# Designing a Minibinder for a Viral HNH Endonuclease

How does a small helical protein hold a surface that is both oily and strongly charged? The target, an HNH endonuclease from a viral metagenome, poses that problem: its site combines a lysine-rich helix with a tyrosine, several leucines and a neighbouring loop. A binder needs acids for the lysines and well-fitted apolar side chains for the rest. Structures and binding outcomes here are all computed, not measured, so whether any design really binds is unknown.

Target sequence: MNKQIEISGKRNIDKINKTRKPQRKVSENWKIDESLFTNKKQLELINKIYLEEEGEEELWVKREIKKKIYGYKNQDLTKKIINLNKLISLDQTVERLVESKLKCFYCKENCDLVYKDILAKKQWTLDRINNNEGHNYDNVVISCYECNIKRGDMNSERFKRGKEIKIVRKEF

Starting binder sequence: SALEKGWREAKELMKKYGLDTSVLDQDLDEISYEEAKMYLMEAMMEVIEYLHKKGENEALERAMEIYEEISDAIEEEEAAQ

In silico complex, binder last:
């Protein structure tokens, strides 16, 4: 017997998802040290994670990175663009975060590895260079959430060039 | 519910292939709906990646179909409410 629970429409779900403040639970543990939210500490953590050092903070942050990567994998599958041969791995993602020094590819501002708000503008993301492909290791750059959204479907190099032109004009 | 049905199916698949079921051993009543949805789809992706790595193409195709069926059932249930 196929029972379907009635939802009073798509709008209720969209309203919950869109109007819902991020739940407080980027961290389950009330003991998270506030120093974790500094760029200096986050750079130390990502390097330690890359070196496979164990520690309570390193393991927690690594788990949060893994969760975000699974979200990207799910997106690729749902959009029917998943490439299981090229899908970026956790190790590859950590390597990219280290290489980027947590700087956004576009605006060059610091990206947050640790953040409280699920929609934090400066949280790190994987931005797909070619939007017709998935989060493959050869198709992503580290970008802050704000730049990722603003670029949308715009060509990655064109968007990057636009940011660079603004910087040069201000110096003249 | 579509979530409960998918949860059982994903756990059975993980057991079948010897994958770690600890996340899906959690009590659904003790986690939020959105968290449960996330864990479920992550578990299905883990099954898919495992089967791909092992070259089990027939099982892989079936697992991807199951993933879509679960996702569609959840979406339909949410839209109906």
């Amino acid at each position: 017997m196929n029972k379907q629970i009635e939802i009073s429409g798509k709008r209720n779900i969209d309203k919950i998802n869109k109007t819902r403040k991020p739940q407080r639970k980027v961290s389950e543990n009330w003991k998270i040290d506030e120093s974790l939210f500094t760029n200096k500490k986050q750079l130390e953590l990502i390097n330690k994670i890359y070196l496979e050092e164990e520690g309570e903070e390193e393991l927690w942050v690594k788990r949060e990175i893994k969760k975000k990567i699974y979200g990207y994998k799910n997106q690729d599958l749902t959009k029917k663009i998943i490439n299981l041969n090229k899908l970026i791995s956790l190790d590859q993602t950590v390597e990219r975060l280290v290489e980027s020094k947590l700087k956004c590819f576009y605006c060059k501002e610091n990206c947050d590895l640790v953040y409280k708000d699920i929609l934090a503008k400066k949280q790190w993301t994987l931005d797909r260079i070619n939007n017709n492909e998935g989060h493959n290791y050869d198709n992503v750059v580290i970008s802050c959430y704000e730049c990722n959204i603003k670029r949308g479907d715009m060509n990655s190099e064109r968007f990057k060039r636009g940011k660079e032109i603004k910087i040069v004009r201000k110096e003249f | 519910s579509a979530l409960e049905k998918g949860w059982r199916e994903a756990k059975e698949l993980m057991k079948k292939y010897g994958l770690d079921t600890s996340v899906l051993d959690q009590d659904l009543d003790e986690i939020s709906y959105e968290e449960a949805k996330m864990y479920l789809m992550e578990a299905m992706m883990e099954v898919i990646e495992y089967l791909h790595k092992k070259g089990e193409n027939e099982a892989l195709e079936r697992a991807m179909e199951i993933y879509e069926e679960i996702s569609d059932a959840i979406e339909e249930e949410e839209a109906a409410q």

The binder's second helix supplies most of the starting contacts, and its third helix supplies the others. Each mutant below is compared with the current lead, which at first is the starting design.

1. Problem: The mutant E49S/L60G trades an acid on binder helix 2 for a small polar residue, and a leucine on helix 3 for glycine. Can the interface spare both side chains?
Solution: No; the mutant is predicted to destabilize the complex severely, and the lead stays unchanged. In the lead, Glu49 packs against target Lys73 and forms a salt bridge with it, while Leu60 packs on target Leu84. The mutant has no reliable modelled pose. Losing a charge and an apolar side chain together probably hurts, but the two effects can't be separated.

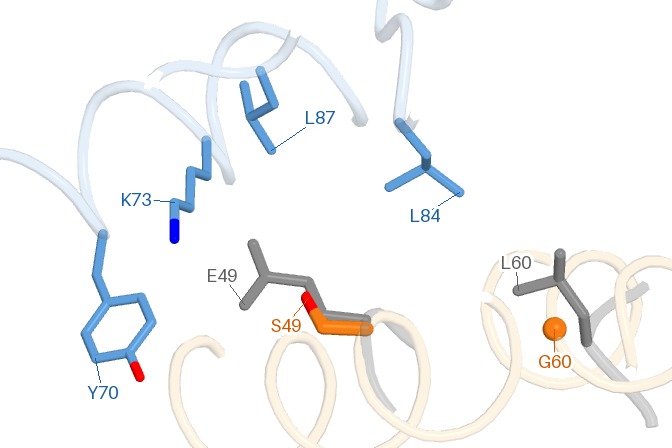
Close-up of E49S/L60G laid onto the earlier design's pose, with the old side chains gray, the new ones orange and target residues Tyr70, Lys73, Leu84 and Leu87 blue. Throughout, dashed lines are the polar contacts of just the one model drawn; the discussion ignores those that don't recur across predictions.

2. Problem: M41T/E49W makes one helix 2 residue smaller and more polar, and replaces the acid at 49 with a large aromatic. Can bulk stand in for charge?
Solution: The mutant comes out far behind in the prediction and is not carried forward. Met41 makes only marginal contact with target Asn74, whereas Glu49 has its salt bridge to target Lys73. Tryptophan can't supply that negative charge, a likely part of the loss, though M41T may contribute. No dependable pose shows what the new residues do.

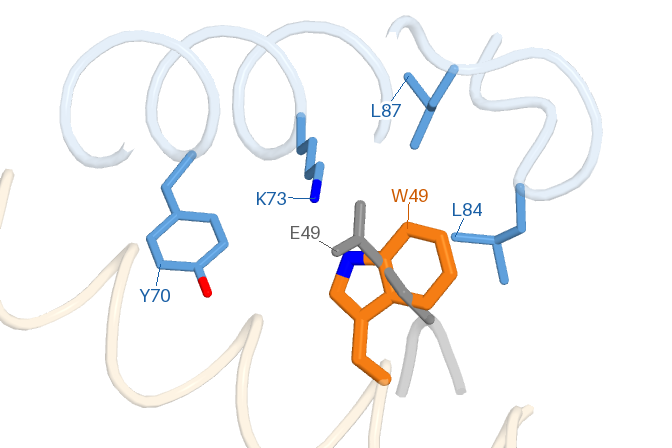
Close-up of E49W, with target residues Tyr70, Lys73, Leu84 and Leu87.

3. Problem: E42R/E78D reverses a charge on helix 2 and shortens an acid on helix 3. Does this surface accept an arginine?
Solution: Predicted affinity decreases sharply, so the starting design still leads. Glu42 packs on target Tyr70, and Glu78 has no lasting target contact. Arginine at 42 would bring positive charge towards target Lys66 and Lys67, so repulsion is a plausible cause. The mutant's own contacts can't be read with confidence.

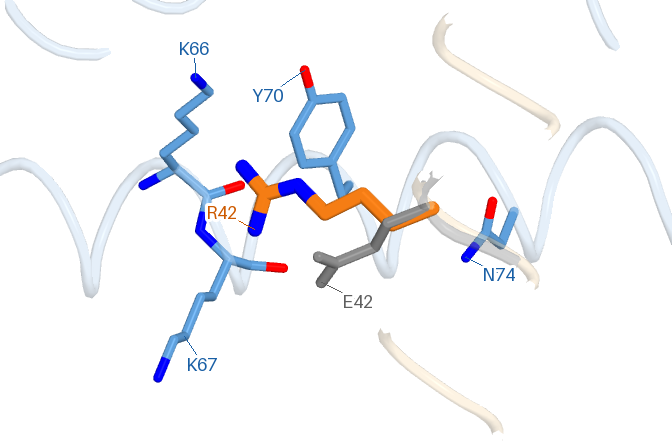
Close-up of E42R laid onto the earlier design's pose, with target residues Lys66, Lys67, Tyr70 and Asn74.

4. Problem: E49N/A80M puts a neutral amide at 49 and a larger apolar residue near the end of helix 3. Is polarity enough at 49?
Solution: The mutant is expected to reduce affinity by a large margin, and the lead stands. Asparagine is polar but uncharged, so it can't replace the salt bridge between Glu49 and target Lys73. That fits the outcome, although A80M changes too. Ala80 has no steady target contact in the lead, and the mutant's placement is uncertain.

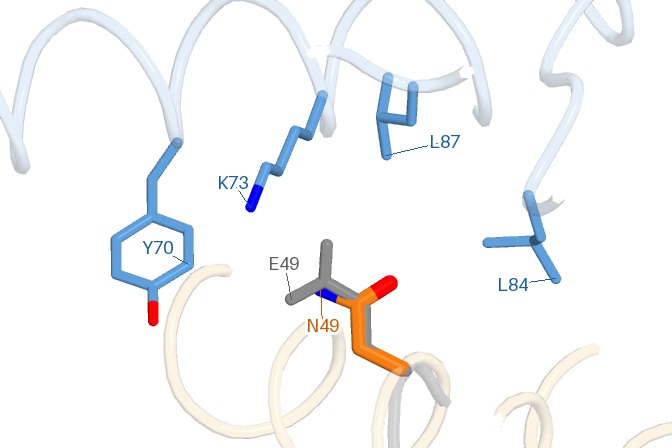
Close-up of E49N laid onto the earlier design's pose, with target residues Tyr70, Lys73, Leu84 and Leu87.

5. Problem: E42I/D72E swaps an acid for a branched apolar residue on helix 2 and lengthens an acid on helix 3. What does 42 prefer?
Solution: The mutant comes out ahead in the prediction, and both edits enter the current lead. Ile42 keeps the packing on target Tyr70, and an apolar side chain probably suits that ring. The pose also shifts: Met41 now packs on target Tyr70, Gly71 and Asn74, while Met45 gives up target Leu77 and Ile82. Residue 72 touches nothing steadily before or after, but its share of the gain is not isolated.

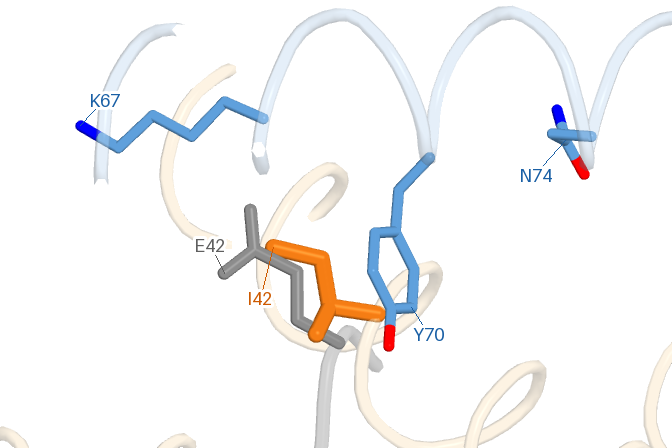
Close-up of E42I, with target residues Lys67, Tyr70 and Asn74.

6. Problem: Y33L/M38A removes an aromatic ring and shortens a long side chain, both on helix 2. Can this stretch be trimmed?
Solution: The mutant is predicted to destabilize the complex strongly, and the lead is kept. Tyr33 only grazes target Asp14, but Met38 packs on target Lys67. Alanine is probably too short to keep that contact. With no trustworthy pose and two edits at once, the blame can't be assigned.

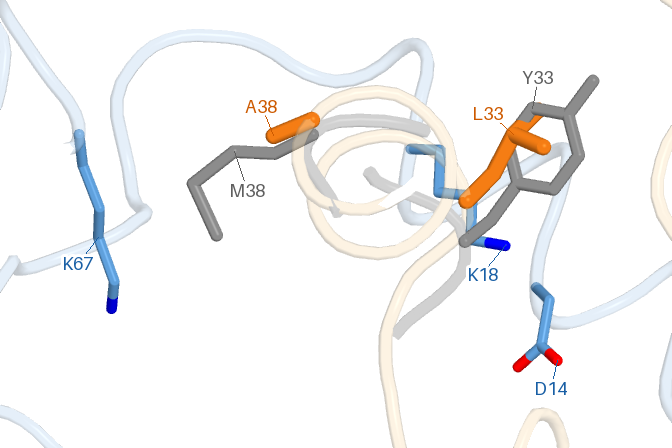
Close-up of Y33L/M38A laid onto the earlier design's pose, with target residues Asp14, Lys18 and Lys67.

7. Problem: E4R/M45F reverses a charge on helix 1 and places an aromatic ring on helix 2. Can a ring use the space at 45 better?
Solution: Predicted affinity increases, and the new lead carries both edits. Met45 packs on target Tyr70 and Lys73; Phe45 keeps these and adds Asn74, Leu77 and Ile82. The broader apolar ring likely helps, despite the loss of Glu46's packing on target Tyr70 as the pose shifts. Residue 4 makes no steady contact in either design, though E4R is not tested alone.

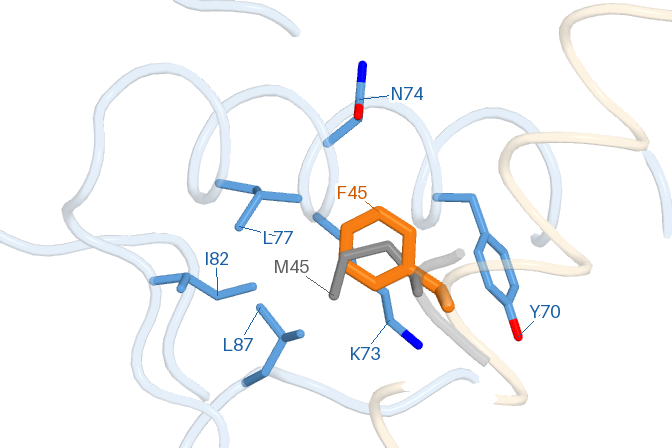
Close-up of M45F, with target residues Tyr70, Lys73, Asn74, Leu77, Ile82 and Leu87.

8. Problem: E46R/H52K introduces two basic residues on helix 2. Is there room for more positive charge?
Solution: The mutant falls far behind in the prediction and is dropped. Glu46 lies at the edge of contact with target Lys66 and Tyr70; His52 packs on target Leu84 and hydrogen-bonds to target Asn85. Arginine near Lys66 may be repelled, while H52K puts the histidine's contacts at risk. No settled pose shows which matters more.

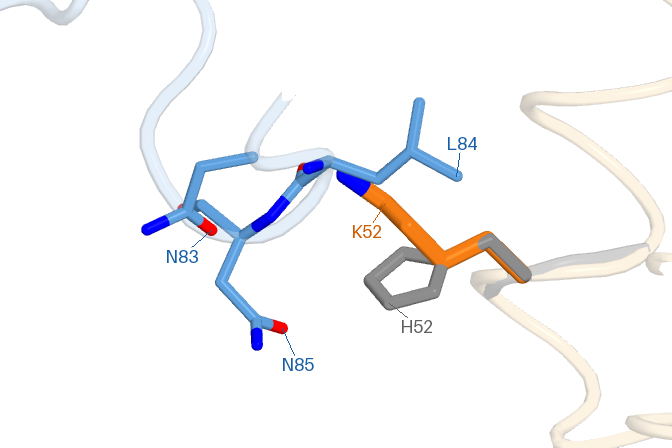
Close-up of H52K laid onto the earlier design's pose, with target residues Asn83, Leu84 and Asn85.

9. Problem: Y33T/I48T puts two small, partly polar residues on helix 2. How much apolar surface does 48 need?
Solution: A large loss of affinity is predicted, leaving the lead as it was. Ile48 packs on target Leu84, and threonine offers less apolar surface there, a reasonable explanation. Tyr33 has no steady target contact in this lead, yet its edit can't be cleared of blame. The mutant's pose is too uncertain to help.

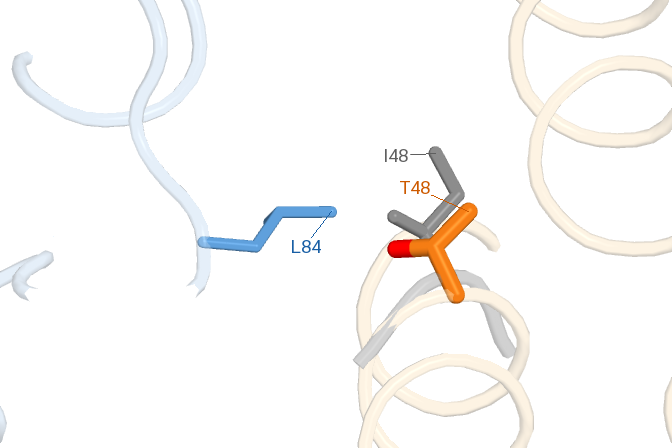
Close-up of I48T laid onto the earlier design's pose, with target residue Leu84.

10. Problem: M38Q/S71K puts a long polar side chain on helix 2 and a lysine on helix 3. Can polar residues earn a place here?
Solution: The mutant is predicted to stabilize the complex, and both edits join the lead. Gln38 keeps Met38's packing on target Lys67, perhaps because it is similarly long. Lys71 gains a hydrogen bond to target Asn74, where Ser71 had no steady contact. The shifted pose loses the salt bridge between Glu68 and target Lys80, so the gain comes despite a cost.

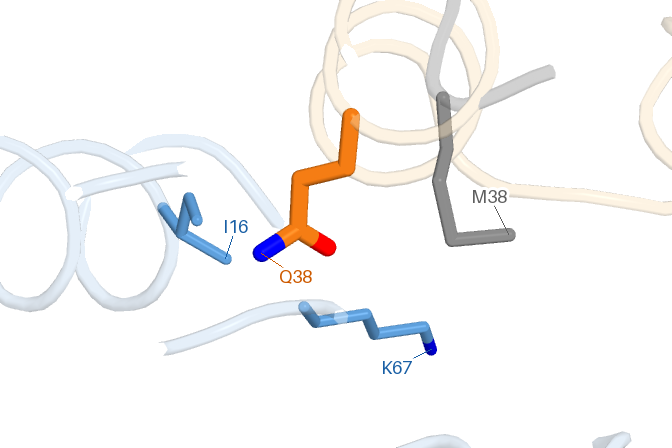
Close-up of M38Q, with target residues Ile16 and Lys67.

11. Problem: M64L makes a single change on helix 3, from a flexible apolar side chain to a branched one. Does shape matter when polarity barely changes?
Solution: This edit is expected to enhance affinity and becomes part of the lead. Met64 only brushes target Leu77, while Leu64 packs firmly on it, so leucine's shape probably fits better. Glu35 now also sits near target Glu64, an unfavorable pairing of like charges that doesn't cancel the predicted gain.

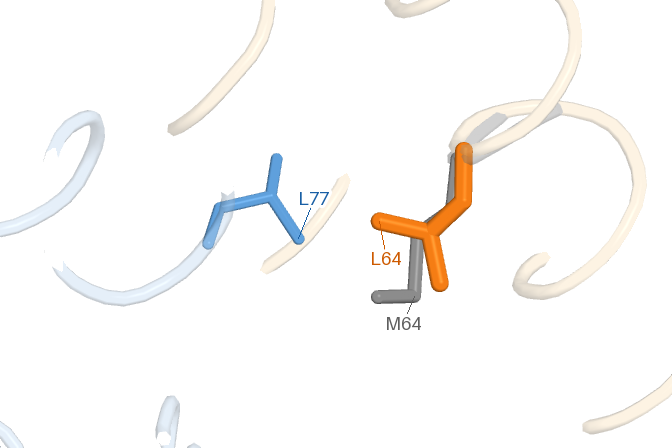
Close-up of M64L, with target residue Leu77.

12. Problem: Y39K/F45M replaces one helix 2 aromatic with a lysine and returns 45 to methionine. Are both rings needed?
Solution: The mutant is predicted to destabilize the complex greatly, and the lead remains. Tyr39 packs on target Lys67, where a lysine would place like charge. Phe45 covers target Tyr70, Lys73, Asn74, Leu77 and Ile82. Since an earlier lead carried Met45 with a confident pose, Y39K may account for much of the damage, but this mutant can't prove it.

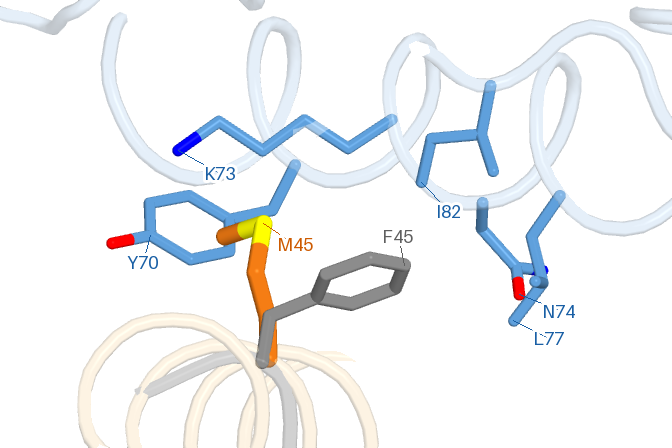
Close-up of F45M laid onto the earlier design's pose, with target residues Tyr70, Lys73, Asn74, Leu77 and Ile82.

13. Problem: Y33L/M41W removes one helix 2 aromatic and adds a larger one. Does extra bulk at 41 pay?
Solution: Predicted affinity drops steeply, so neither edit is kept. Met41 packs on target Tyr70, Gly71 and Asn74; Trp41 loses Tyr70. Tyr67 also loses its packing on target Asn74, although Lys71 gains a hydrogen bond to target Thr78. Tryptophan may simply be too large, but Leu33, without steady contact, changes alongside it.

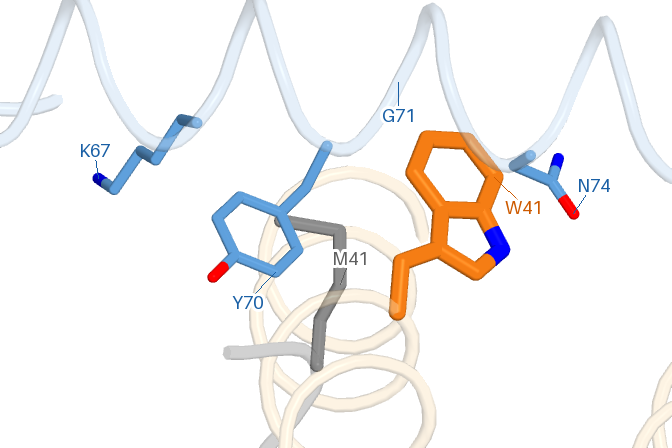
Close-up of M41W, with target residues Lys67, Tyr70, Gly71 and Asn74.

14. Problem: E34D shortens one acid on helix 2 while keeping its charge. Does the length matter?
Solution: Predicted affinity is essentially unchanged, and the lead keeps Glu34. Glu34 has no steady target contact, and Asp34 comes only marginally close to target Arg11 in a shifted pose. So slight an interaction probably adds little.

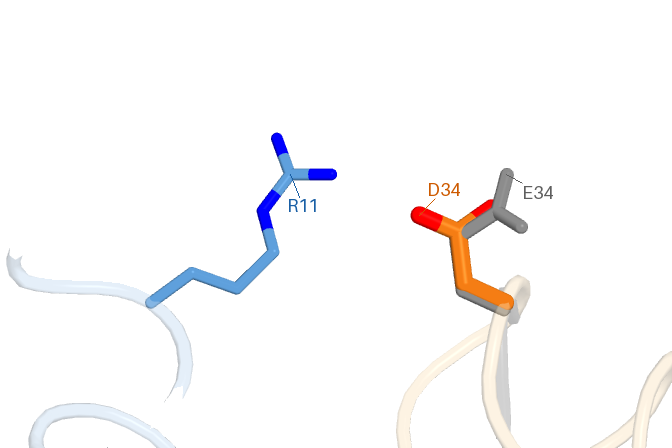
Close-up of E34D with the old binder laid onto the new pose, and target residue Arg11.

15. Problem: E34R/E46R reverses two acidic positions on helix 2. Can either charge be flipped?
Solution: The pair is expected to reduce affinity drastically, and the lead is untouched. Glu46 now forms a salt bridge with target Lys66, which arginine would replace with like charge. That is a likely source of trouble. Glu34 has no steady contact, but the pose is unresolved and E34R's effect remains unknown.

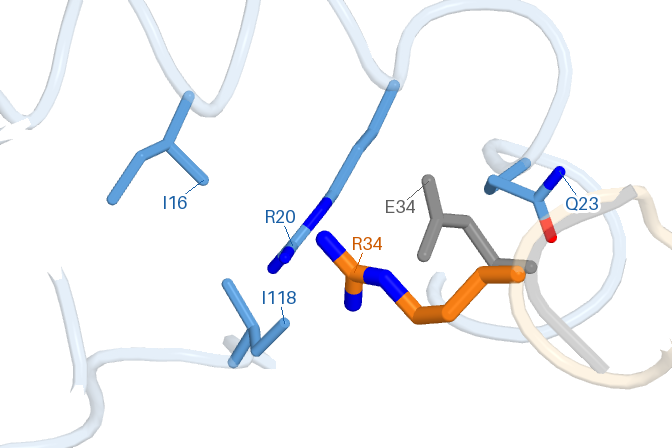
Close-up of E34R laid onto the earlier design's pose, with target residues Ile16, Arg20, Gln23 and Ile118.

16. Problem: H52E/L64M puts an acid on helix 2 and restores methionine on helix 3. Can an acid do the histidine's job?
Solution: The mutant comes out far behind in the prediction, and the lead holds. His52 packs on target Leu84 and hydrogen-bonds to target Asn85; Leu64 packs on target Leu77. Met64 was tolerated in an earlier lead, so H52E is the stronger suspect, perhaps because a charged acid suits Leu84 poorly. Without a clear pose, this stays tentative.

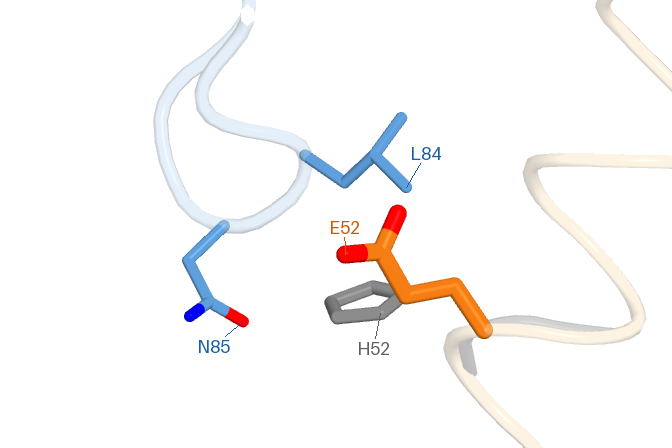
Close-up of H52E laid onto the earlier design's pose, with target residues Leu84 and Asn85.

17. Problem: I42F/I48L changes the shape of two apolar side chains on helix 2. Is any oily residue good enough?
Solution: The mutant is predicted to destabilize the complex badly and is set aside. Phe42 keeps target Lys67 and Tyr70 but loses Lys66; Leu48 loses target Leu84 and only touches Leu77 lightly. The pose shift also costs Glu35 its salt bridge, and Tyr39 its packing, with target Lys67. Shape probably matters at one or both positions.

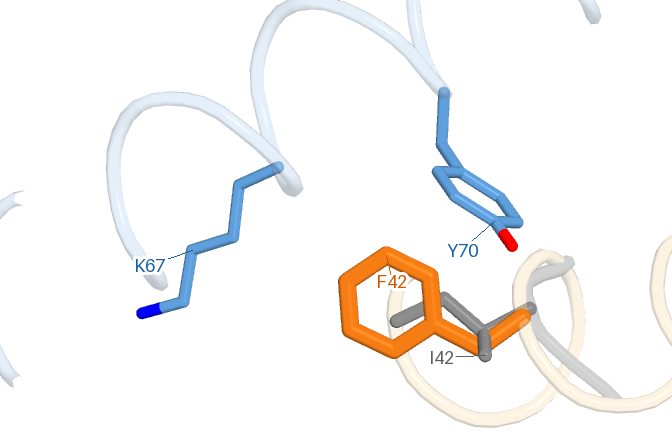
Close-up of I42F with the old binder laid onto the new pose, and target residues Lys67 and Tyr70.

18. Problem: E35Y replaces an acid on helix 2 with an aromatic. Does removing its charge help or hurt?
Solution: Predicted affinity decreases, clearly though not drastically, and Glu35 stays. Glu35 sits near target Glu64 but forms a salt bridge with target Lys67. Tyr35 escapes the like charge and packs on target Arg11 and Glu28, yet gives up the salt bridge; Ile42 also loses target Lys66. The lost attraction probably outweighs the relief.

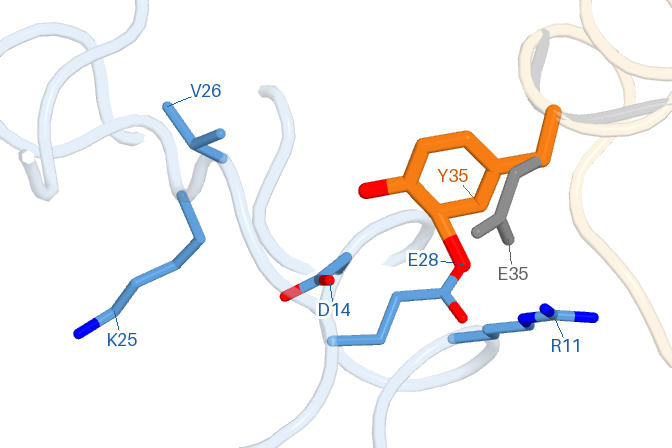
Close-up of E35Y with the old binder laid onto the new pose, and target residues Arg11, Asp14, Lys25, Val26 and Glu28.

The overall best is the lead established by M64L. It carries E4R, M38Q, E42I, M45F, M64L, S71K and D72E, and is predicted to bind far more strongly than the starting design.

Final binder sequence: SALRKGWREAKELMKKYGLDTSVLDQDLDEISYEEAKQYLMIAMFEVIEYLHKKGENEALERALEIYEEIKEAIEEEEAAQ

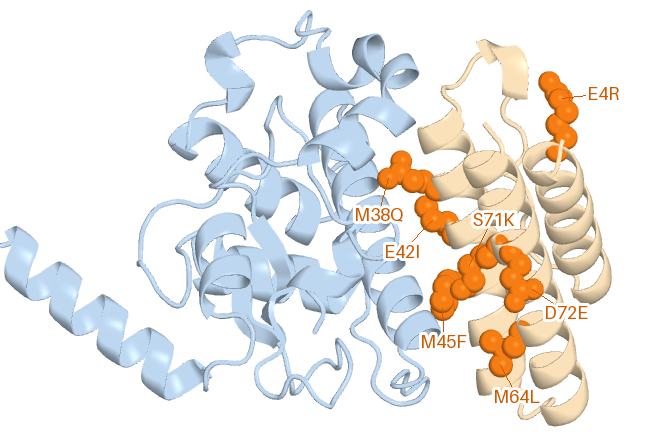
The whole final complex, with the target pale blue, the binder pale orange and the side chains that differ from the start shown as orange spheres.

What does this target want from a binder? The predictions favor acids facing its lysines: Glu35 for Lys67, Glu46 for Lys66 and Glu49 for Lys73. The cost of losing Glu35 is shown by a single edit; the evidence at 46 and 49 comes from paired edits. Adding positive charge near these lysines looks risky, but Lys71, beside target Asn74, shows that a lysine can fit elsewhere.

Between the charges, the predictions favor fitted apolar side chains: Met41 and Ile42 around Tyr70, Phe45 across Tyr70 to Ile82, Leu64 on Leu77, and Ile48 and Leu60 on Leu84. Only M64L is isolated among these, yet the failures with threonine or tryptophan at 41, and threonine or leucine at 48, advise against casual changes of size or shape. Position 38 seems to suit a long side chain, such as glutamine, over Lys67. Keeping His52 by Leu84 and Asn85, and Tyr39 on Lys67, is also prudent. Tyr67, which contacts Asn74 and Leu77, is never varied, so its importance remains untested. Tyr33 deserves caution too: every mutant that changes it fares far worse, but always with a second edit and without a clear contact to explain why.